Client: What is the starting design, and how does it sit on its target?

The target is the cell wall assembly regulator SMI1 from Kribbella: MMDLNSFLVAYRSWLRGIVPGLDGAFRGPAEDAALDRYEDAVGAELPGELGQLWRIHDGEAGPEPSGGTIGGLVFLGVERSLSEWAMWSSIRAETSDADLQALSTFSESVPAEAVQSEYSAAGWLPILKESMEANYLGPDLAPGPGGVPGQVINFGRDEDRKVVISRSMSDLLGFLTSEAERGEFVVSSVHPGGQPVLAHRRGRLISVLCDLAESRGPLA

The binder is a nanobody, numbered sequentially along its chain: QVQLQESGGGLVQAGGSLRLSCAASGHWLILKIRGWFRQAPGKEREFVGAIPLSRGIASYADSVKDRFTISRDNAKNTVYLEMNNLKPEDTAVYYCAAGFSGLGRWGEANAYDYWGQGTQVTVSS

Modelled complex:
């Protein structure tokens, strides 16, 4: 198993050289009590790698739209991830079965049957988030017959086409660290006089990752 | 459980401006697109324009292009139709609509899953 801490150290070393203020936004470790509360709320044990990740850094500090420590995506800590998860749980509970079914008819899985054909599912844990949007990358705890528990997928309001991007959060972070070291991220300003943000030079990061994974298979 | 409410309609002289609002309530995050349609007396409902609620730009019917602008305020869960250089032929009931699909033909009414009650716009000559 590749060492998550080594990937984060290498990634942060790179980030410090490019956007030092953004590197400073990484939080310290989550407490075991917070992880326990998360597991109780979602009704499942966390994938071991997710627990390891949060015990190194409990996401990033600061409100949106600032931040985006991981390739321009907001790294959600335990409490923020749970808040996003709970919002979607509320949407599923309060939206009619007919509307949920209609929304779910637009869902696609790449590869076929790897991801359940749902608009939203309790087993999708939001870990990386597009700032000011409701689109995520995170582990899938209850995949379809062609998938594997813990596979990382895109999901959210606008993510009808769900792609298995990586086999694990560790593989995803290793891939993103490699992309950073290869110069695939650029620094940009989204507002006049605004904070620097990261972007992938090919465009929207979730779309780039989906395209690469569709072409190459799960990224590592 | 999503509801749409239009406001801002009224009487305006030709050449004038008016801004319509469409507020969504309930779990509006299930909506991927907002559209504006209008219907003049004795005529079929006509597409005016639409905007996605995430990335993307608004699109417009040719008859209103360059005079109408659609914008959004996600904090207020509200979409606006700013109408400038109004003409008597713009007189109609304006309807807000919202849909689950980010794909498809946004100019067609059957692409939309929720509709507001409508607001009257009257342009006097």
């Amino acid at each position: 198993m590749m060492d998550l801490n080594s990937f984060l150290v290498a990634y942060r070393s790179w980030l410090r050289g490019i956007v030092p203020g953004l590197d400073g936004a990484f939080r310290g470790p989550a407490e075991d009590a917070a992880l326990d509360r998360y597991e109780d709320a979602v009704g499942a044990e966390l994938p071991g790698e997710l627990g390891q990740l949060w015990r190194i850094h409990d996401g990033e500090a600061g409100p949106e739209p600032s931040g985006g420590t991981i390739g321009g995506l907001v790294f959600l800590g335990v409490e923020r991830s749970l808040s996003e998860w709970a919002m979607w749980s509320s949407i599923r509970a309060e939206t009619s079965d007919a509307d949920l079914q209609a929304l779910s008819t637009f869902s696609e899985s790449v590869p076929a049957e790897a991801v359940q054909s749902e608009y939203s599912a309790a087993g999708w844990l939001p870990i990386l988030k597009e700032s000011m949007e409701a689109n995520y990358l995170g582990p899938d705890l209850a995949p379809g017959p062609g998938g594997v528990p813990g596979q990382v997928i895109n999901f959210g309001r606008d993510e009808d086409r769900k792609v298995v991007i990586s086999r694990s959060m560790s593989d995803l972070l290793g891939f993103l660290t490699s992309e950073a070291e290869r110069g695939e991220f650029v620094v940009s300003s989204v507002h006049p006089g605004g904070q620097p943000v990261l972007a992938h030079r090919r465009g929207r990061l979730i779309s780039v990752l989906c395209d690469l994974a569709e072409s190459r298979g799960p990224l590592a | 459980q999503v509801q749409l409410q239009e406001s801002g309609g009224g009487l305006v002289q030709a050449g004038g401006s008016l801004r319509l609002s469409c507020a969504a309530s309930g779990h509006w995050l299930i909506l991927k697109i907002r559209g504006w349609f209008r219907q003049a007396p004795g005529k079929e409902r006509e597409f005016v324009g639409a905007i996605p609620l995430s990335r993307g730009i608004a699109s417009y019917a040719d008859s209103v292009k360059d005079r109408f602008t659609i914008s959004r305020d996600n904090a207020k869960n509200t979409v606006y139709l700013e109408m400038n250089n109004l003409k008597p032929e713009d007189t109609a009931v304006y309807y807000c609509a919202a849909g689950f699909s980010g794909l498809g033909r946004w100019g067609e009414a059957n692409a939309y899953d929720y509709w507001g009650q409508g607001t009257q716009v009257t342009v006097s000559s």

Consultant: Its CDR1 and CDR3 loops rest on target helices bearing I91, L103 and F106, while CDR1 and CDR2 reach a charged target loop running from R157 to D160. All structures and binding changes here are computed predictions, not observations. Each trial is compared with the parent sequence, the best design so far.

Client: In CDR2, S54 hydrogen-bonds to target D158, and in CDR3, S101 lies against target F106. Evaluate S54K with S101R: better binder, worse, or equivalent?

Consultant: A worse binder, by prediction, with no reliable placement on the target. Long cationic side chains may crowd these serine sites, but either substitution could be responsible.

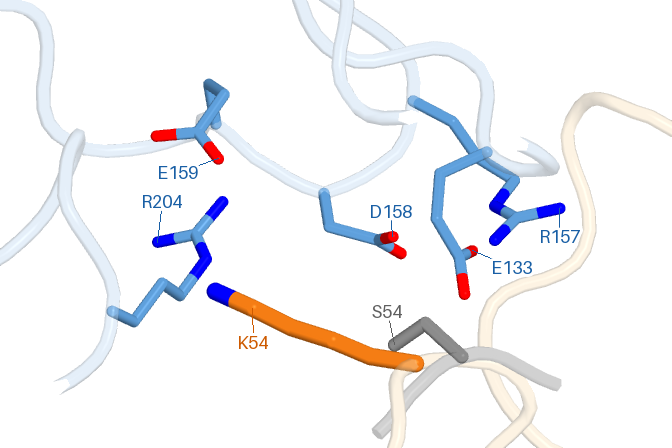
S54K (old side chain gray, new orange) on the parent's pose, with target residues in blue, including R157, D158 and E159. In every panel, a dashed line is a polar contact in that particular model; the discussion ignores those that don't recur across predictions.

Client: G104 in CDR3 has no steady target contact. After G104A, does binding go down?

Consultant: Yes, predicted binding goes down, and the pose becomes uncertain. Contacts don't explain this; perhaps the loop here relies on glycine's flexibility.

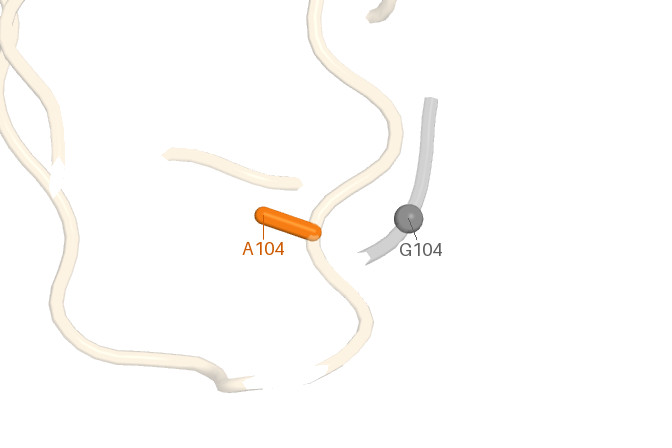
G104A on the parent's pose, with no target residue close enough to draw.

Client: L31 in CDR1 only grazes target R157. Is the L31I variant a stronger binder or a weaker one?

Consultant: Neither; it is predicted to bind about equally. Isoleucine grazes R157 too, so the branching probably matters little. The parent sequence stays.

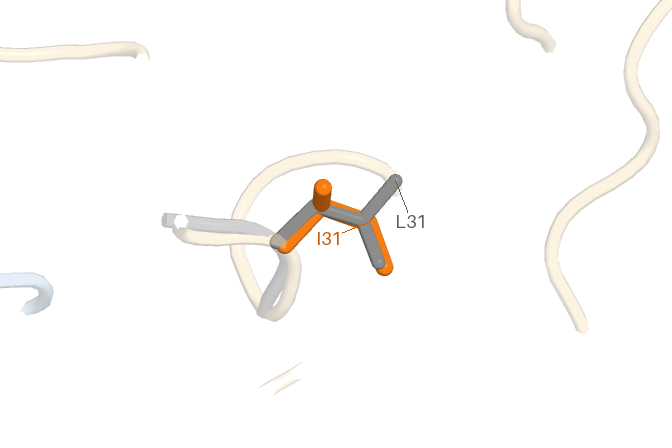
L31I, with no target residue close enough to draw.

Client: L29 in CDR1 nestles among target M87, I91, A134 and R157. Tell me whether L29F affects binding.

Consultant: It seems to: modelled binding weakens, and no dependable pose emerges. This largely hydrophobic pocket may fit leucine but not a rigid ring.

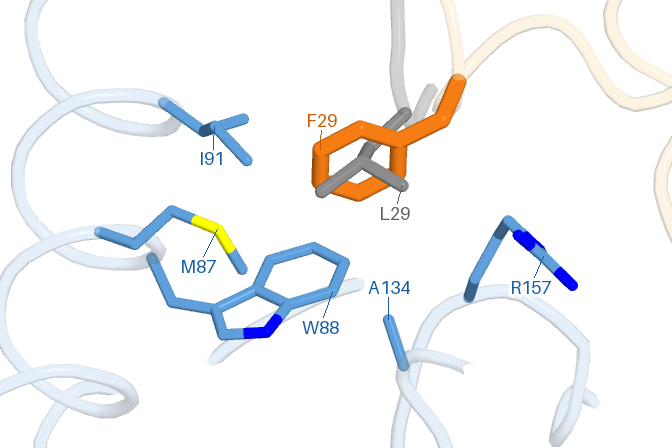
L29F with target M87, W88, I91, A134 and R157.

Client: Besides L29 in that pocket, R55 in CDR2 forms a salt bridge with target E130 and lies against the like-charged R204. Does L29R with R55I compromise recognition?

Consultant: Yes, predicted recognition is compromised, leaving the pose unresolved. Burying a charge and losing a salt bridge are both plausible costs.

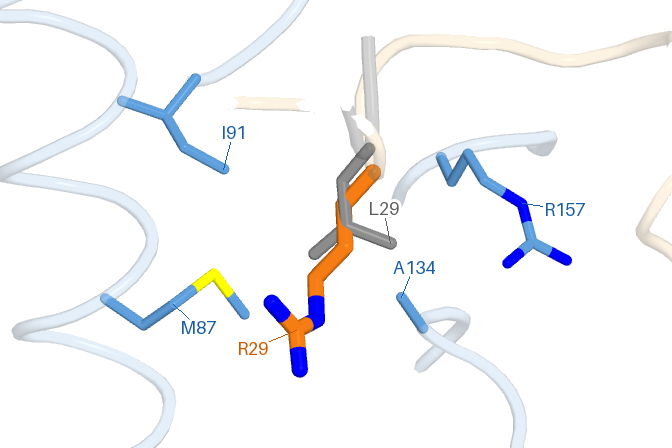
L29R with target M87, I91, A134 and R157.

Client: F100 in CDR3 rests on target D99, A102 and L103. Could F100R cost the binder some grip?

Consultant: Yes, the computed grip loosens greatly, with no trustworthy pose. Despite the acidic D99, this helical patch appears to favor a nonpolar ring.

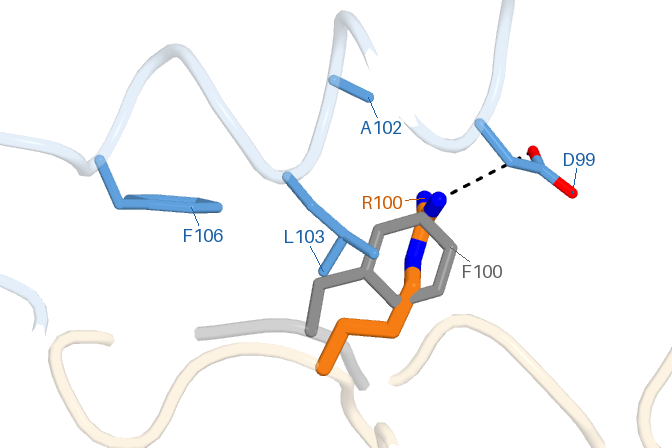
F100R with target D99, A102, L103 and F106.

Client: D113 in CDR3 makes no consistent target contact. How do you rate D113Q?

Consultant: A better binder, as predicted, so it enters the parent sequence. Glutamine makes no consistent contact either. Removing a negative charge might help against an acidic target, but that is conjecture.

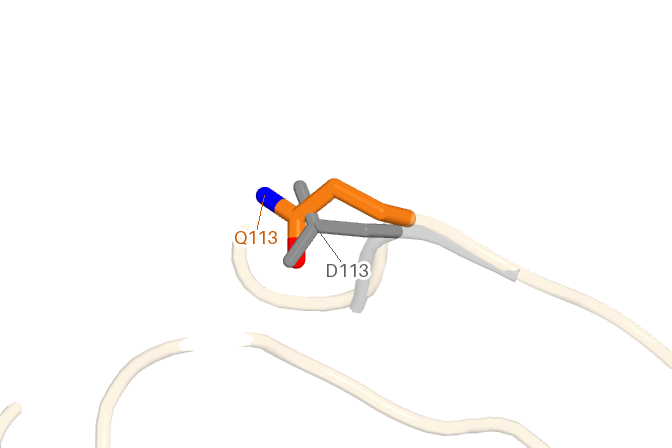
D113Q, with no target residue close enough to draw.

Client: K32 in CDR1 hydrogen-bonds to the backbone of target R157 and forms a salt bridge with D160, while S101 touches target F106. Does binding fall after K32Y with S101M?

Consultant: Yes, predicted binding falls sharply, and the placement is unreliable. Tyrosine cannot replace the salt bridge, though methionine's bulk could also contribute.

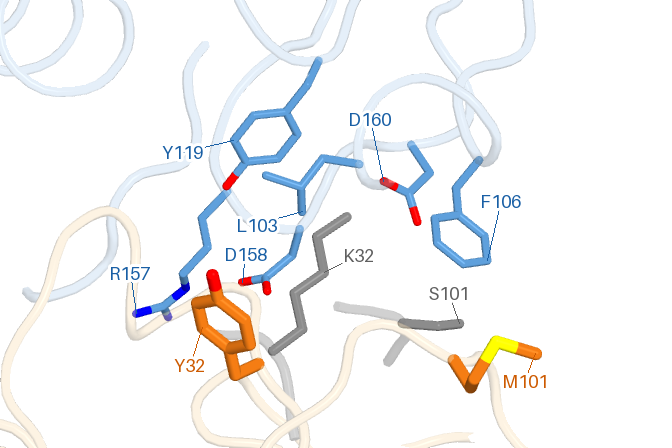
K32Y and S101M on the parent's pose, with target F106, R157 and D160 among the residues drawn.

Client: H27 in CDR1 lies against target I91 and E94, hydrogen-bonding to the latter. Is H27F, with S101R at the F106 contact, stronger or weaker?

Consultant: Much weaker in the prediction, without a credible pose. Phenylalanine cannot make that hydrogen bond, and S101R is again suspect, but neither is tested alone.

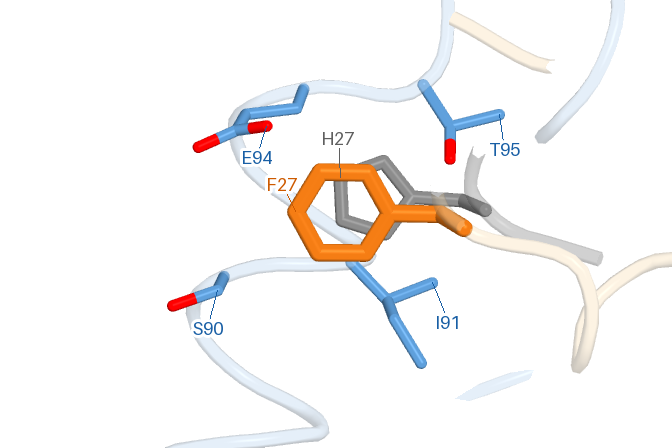
H27F with target S90, I91, E94 and T95.

Client: I30 in CDR1 packs against target L103, and L53 in CDR2 brushes target E133 and R157. Does I30K with L53E affect binding?

Consultant: It seems to: computed binding weakens. K30 only skims target L103 and Y119, E53 finds no lasting partner, and S101 loses target F106. Trading hydrophobic side chains for charges probably loosens the packing.

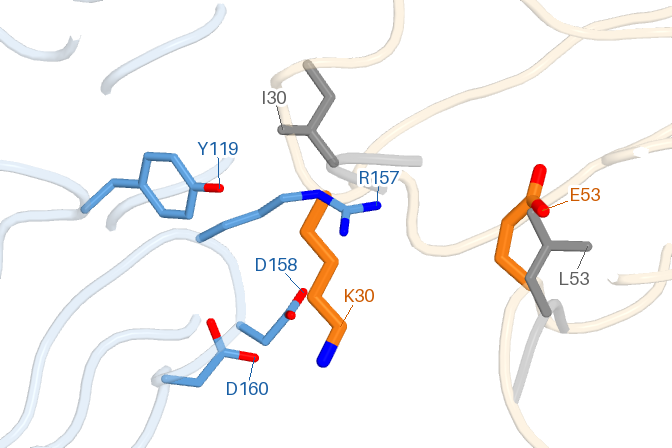
I30K and L53E, with the parent laid onto the new pose, near target Y119, R157, D158 and D160.

Client: Back to F100, on target D99, A102 and L103. Does F100Y compromise recognition?

Consultant: Yes, severely in the model, and the pose is left in doubt. Only a hydroxyl is added, suggesting little tolerance for extra length or polarity.

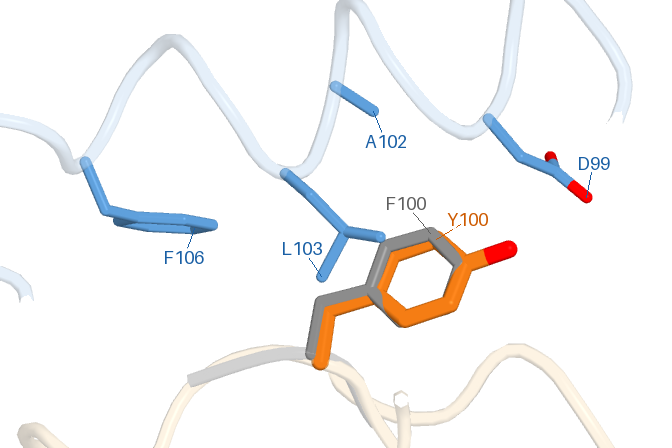
F100Y with target D99, A102, L103 and F106.

Client: K32 holds target R157 and D160, and Y114 in CDR3 hydrogen-bonds to target D99. Could K32Y with Y114K cost some grip?

Consultant: Yes, the predicted grip loosens, with no settled pose. Both K32Y variants fare badly, consistent with a need for positive charge there, though each carries a second substitution.

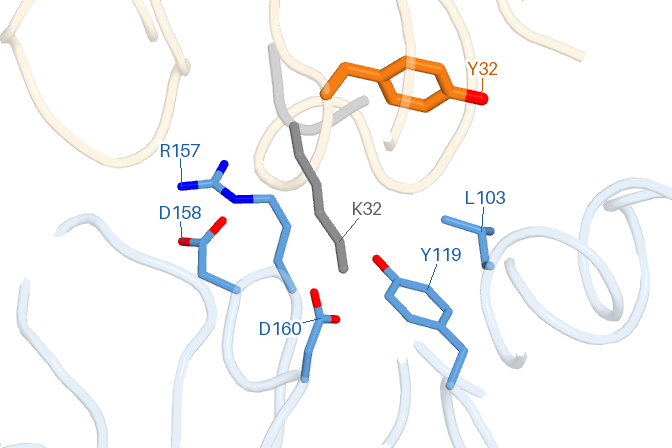
K32Y on the parent's pose, with target L103, Y119, R157, D158 and D160.

Client: R55 meets target E130 and R204, and F100 covers target D99, A102 and L103. What is your verdict on R55E with F100W?

Consultant: A worse binder, by prediction. E55 loses the salt bridge and only skirts R204; W100 keeps D99 and L103 but loses A102. Binder L29 and S101 lose target R157 and F106 respectively, and binder S54 touches D158 without its hydrogen bond. The larger ring or the reversed charge may shift the fit.

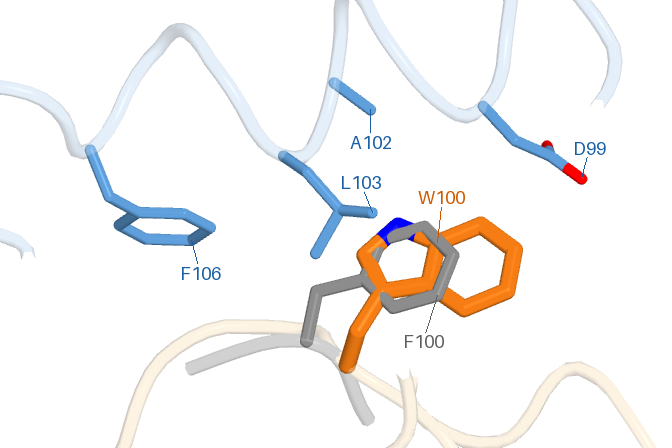
F100W with target D99, A102, L103 and F106.

Client: K32 engages target R157 and D160, while the binder's own L103, in CDR3, has no stable target contact. After K32R with L103S, does binding drop?

Consultant: No, it is predicted to rise, and both substitutions join the parent sequence. R32 keeps the hydrogen bond and salt bridge and also packs against R157; S103 remains without a stable contact. Arginine's broader charged group may suit this loop, but the credit can't be divided.

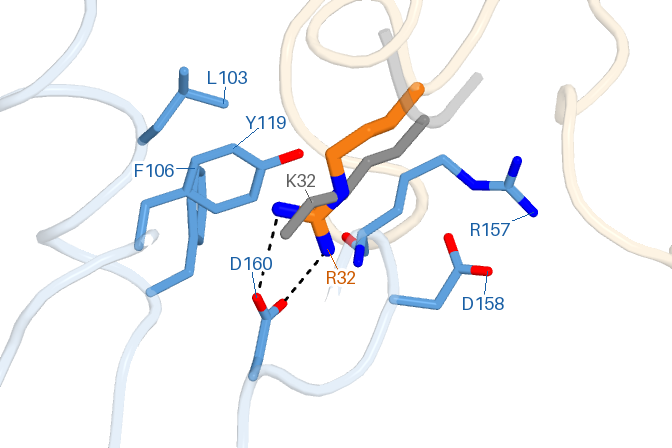
K32R with target Y119, R157 and D160 among the residues drawn.

Client: H27 touches target S90, I91 and E94, with a hydrogen bond to E94, and Y114 has one to target D99. Is H27Y with Y114F stronger or weaker?

Consultant: Far weaker, the model predicts. Y27 keeps the packing without the hydrogen bond, and F114, lacking the hydroxyl, hardly reaches D99. Losing these bonds to acidic residues is a likely cause, though their shares are unknown.

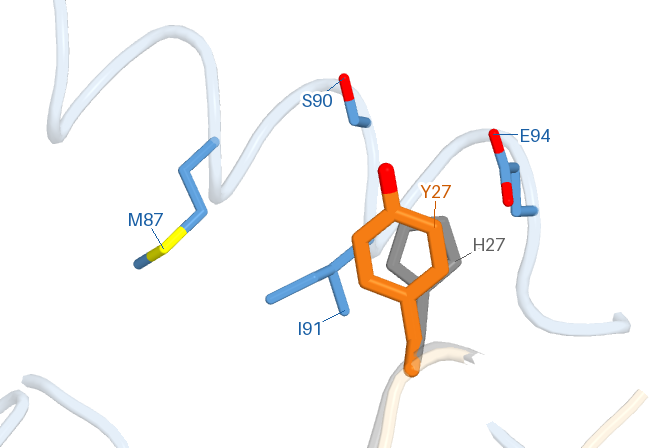
H27Y with target M87, S90, I91 and E94.

Client: Neither G102 nor G104 in CDR3 steadily contacts the target. Tell me whether G102P with G104A affects binding.

Consultant: It seems to: predicted binding improves, and both are carried forward. P102 packs against target F106, A104 has no steady contact, and H27 stops packing on target E94. Proline may stiffen the loop while adding nonpolar surface. G104A alone is unfavorable in an earlier parent, so its effect may depend on its neighbors.

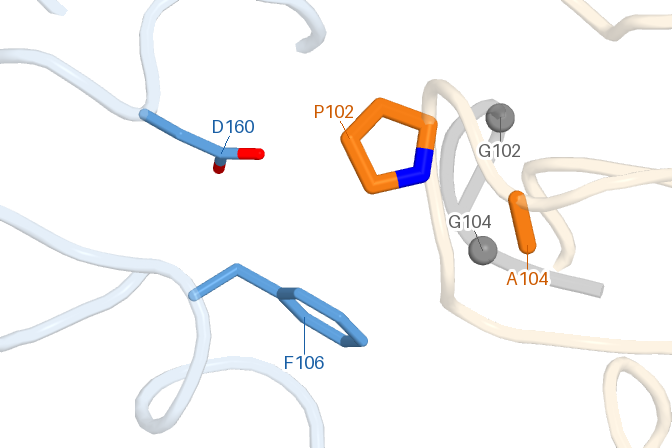
G102P and G104A with target F106 and D160.

Client: P52 in CDR2 has no persistent target contact. Does P52S compromise recognition?

Consultant: Yes, modelled recognition suffers. S52 has no persistent contact either. Binder H27 and R32 gain packing on target E94 and R157 respectively, but L29 loses a backbone hydrogen bond to target Y119. Proline may help indirectly by holding the loop's shape.

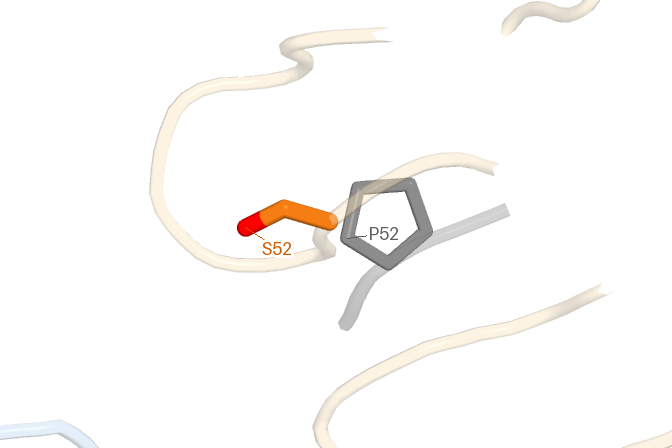
P52S, with no target residue close enough to draw.

Client: Which design is best overall?

Consultant: The one carrying K32R, G102P, L103S, G104A and D113Q. It is predicted to bind far better than the start, with moderate confidence in its interface.

Its sequence is: QVQLQESGGGLVQAGGSLRLSCAASGHWLILRIRGWFRQAPGKEREFVGAIPLSRGIASYADSVKDRFTISRDNAKNTVYLEMNNLKPEDTAVYYCAAGFSPSARWGEANAYQYWGQGTQVTVSS

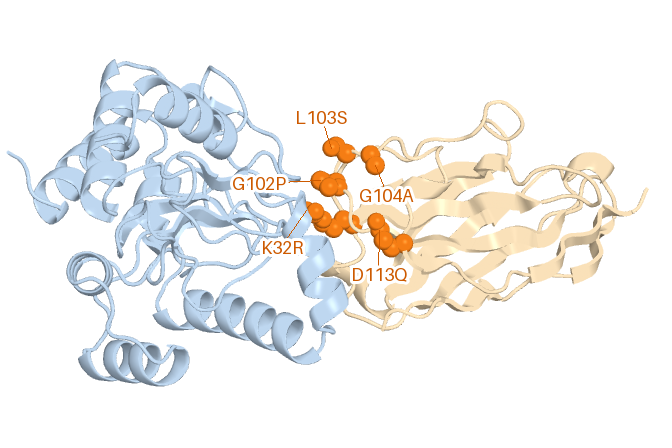
The final complex, with the target pale blue, the binder pale orange and the changed side chains as orange spheres.

Client: What does this target want from a binder?

Consultant: The predictions favor close-fitting nonpolar side chains on its helices: binder L29 among target M87, W88, I91 and A134, binder I30 and F100 on target L103, and the compact binder S101 and P102 against target F106.

Around these, they favor partners for the target's acids: binder R32 for D160, the hydroxyl of binder Y114 for D99, and binder R55, which in the final design pairs with E133. They also favor keeping binder H27 and P52, and glutamine over aspartate at 113.

They disfavor larger rings or positive charge at binder positions 29 and 100, with the clearest evidence from L29F, F100R and F100Y. On the weaker evidence of paired substitutions, they also disfavor long side chains at 101, charges at 30 and 53, and giving up the polar contacts at 27, 32, 55 and 114.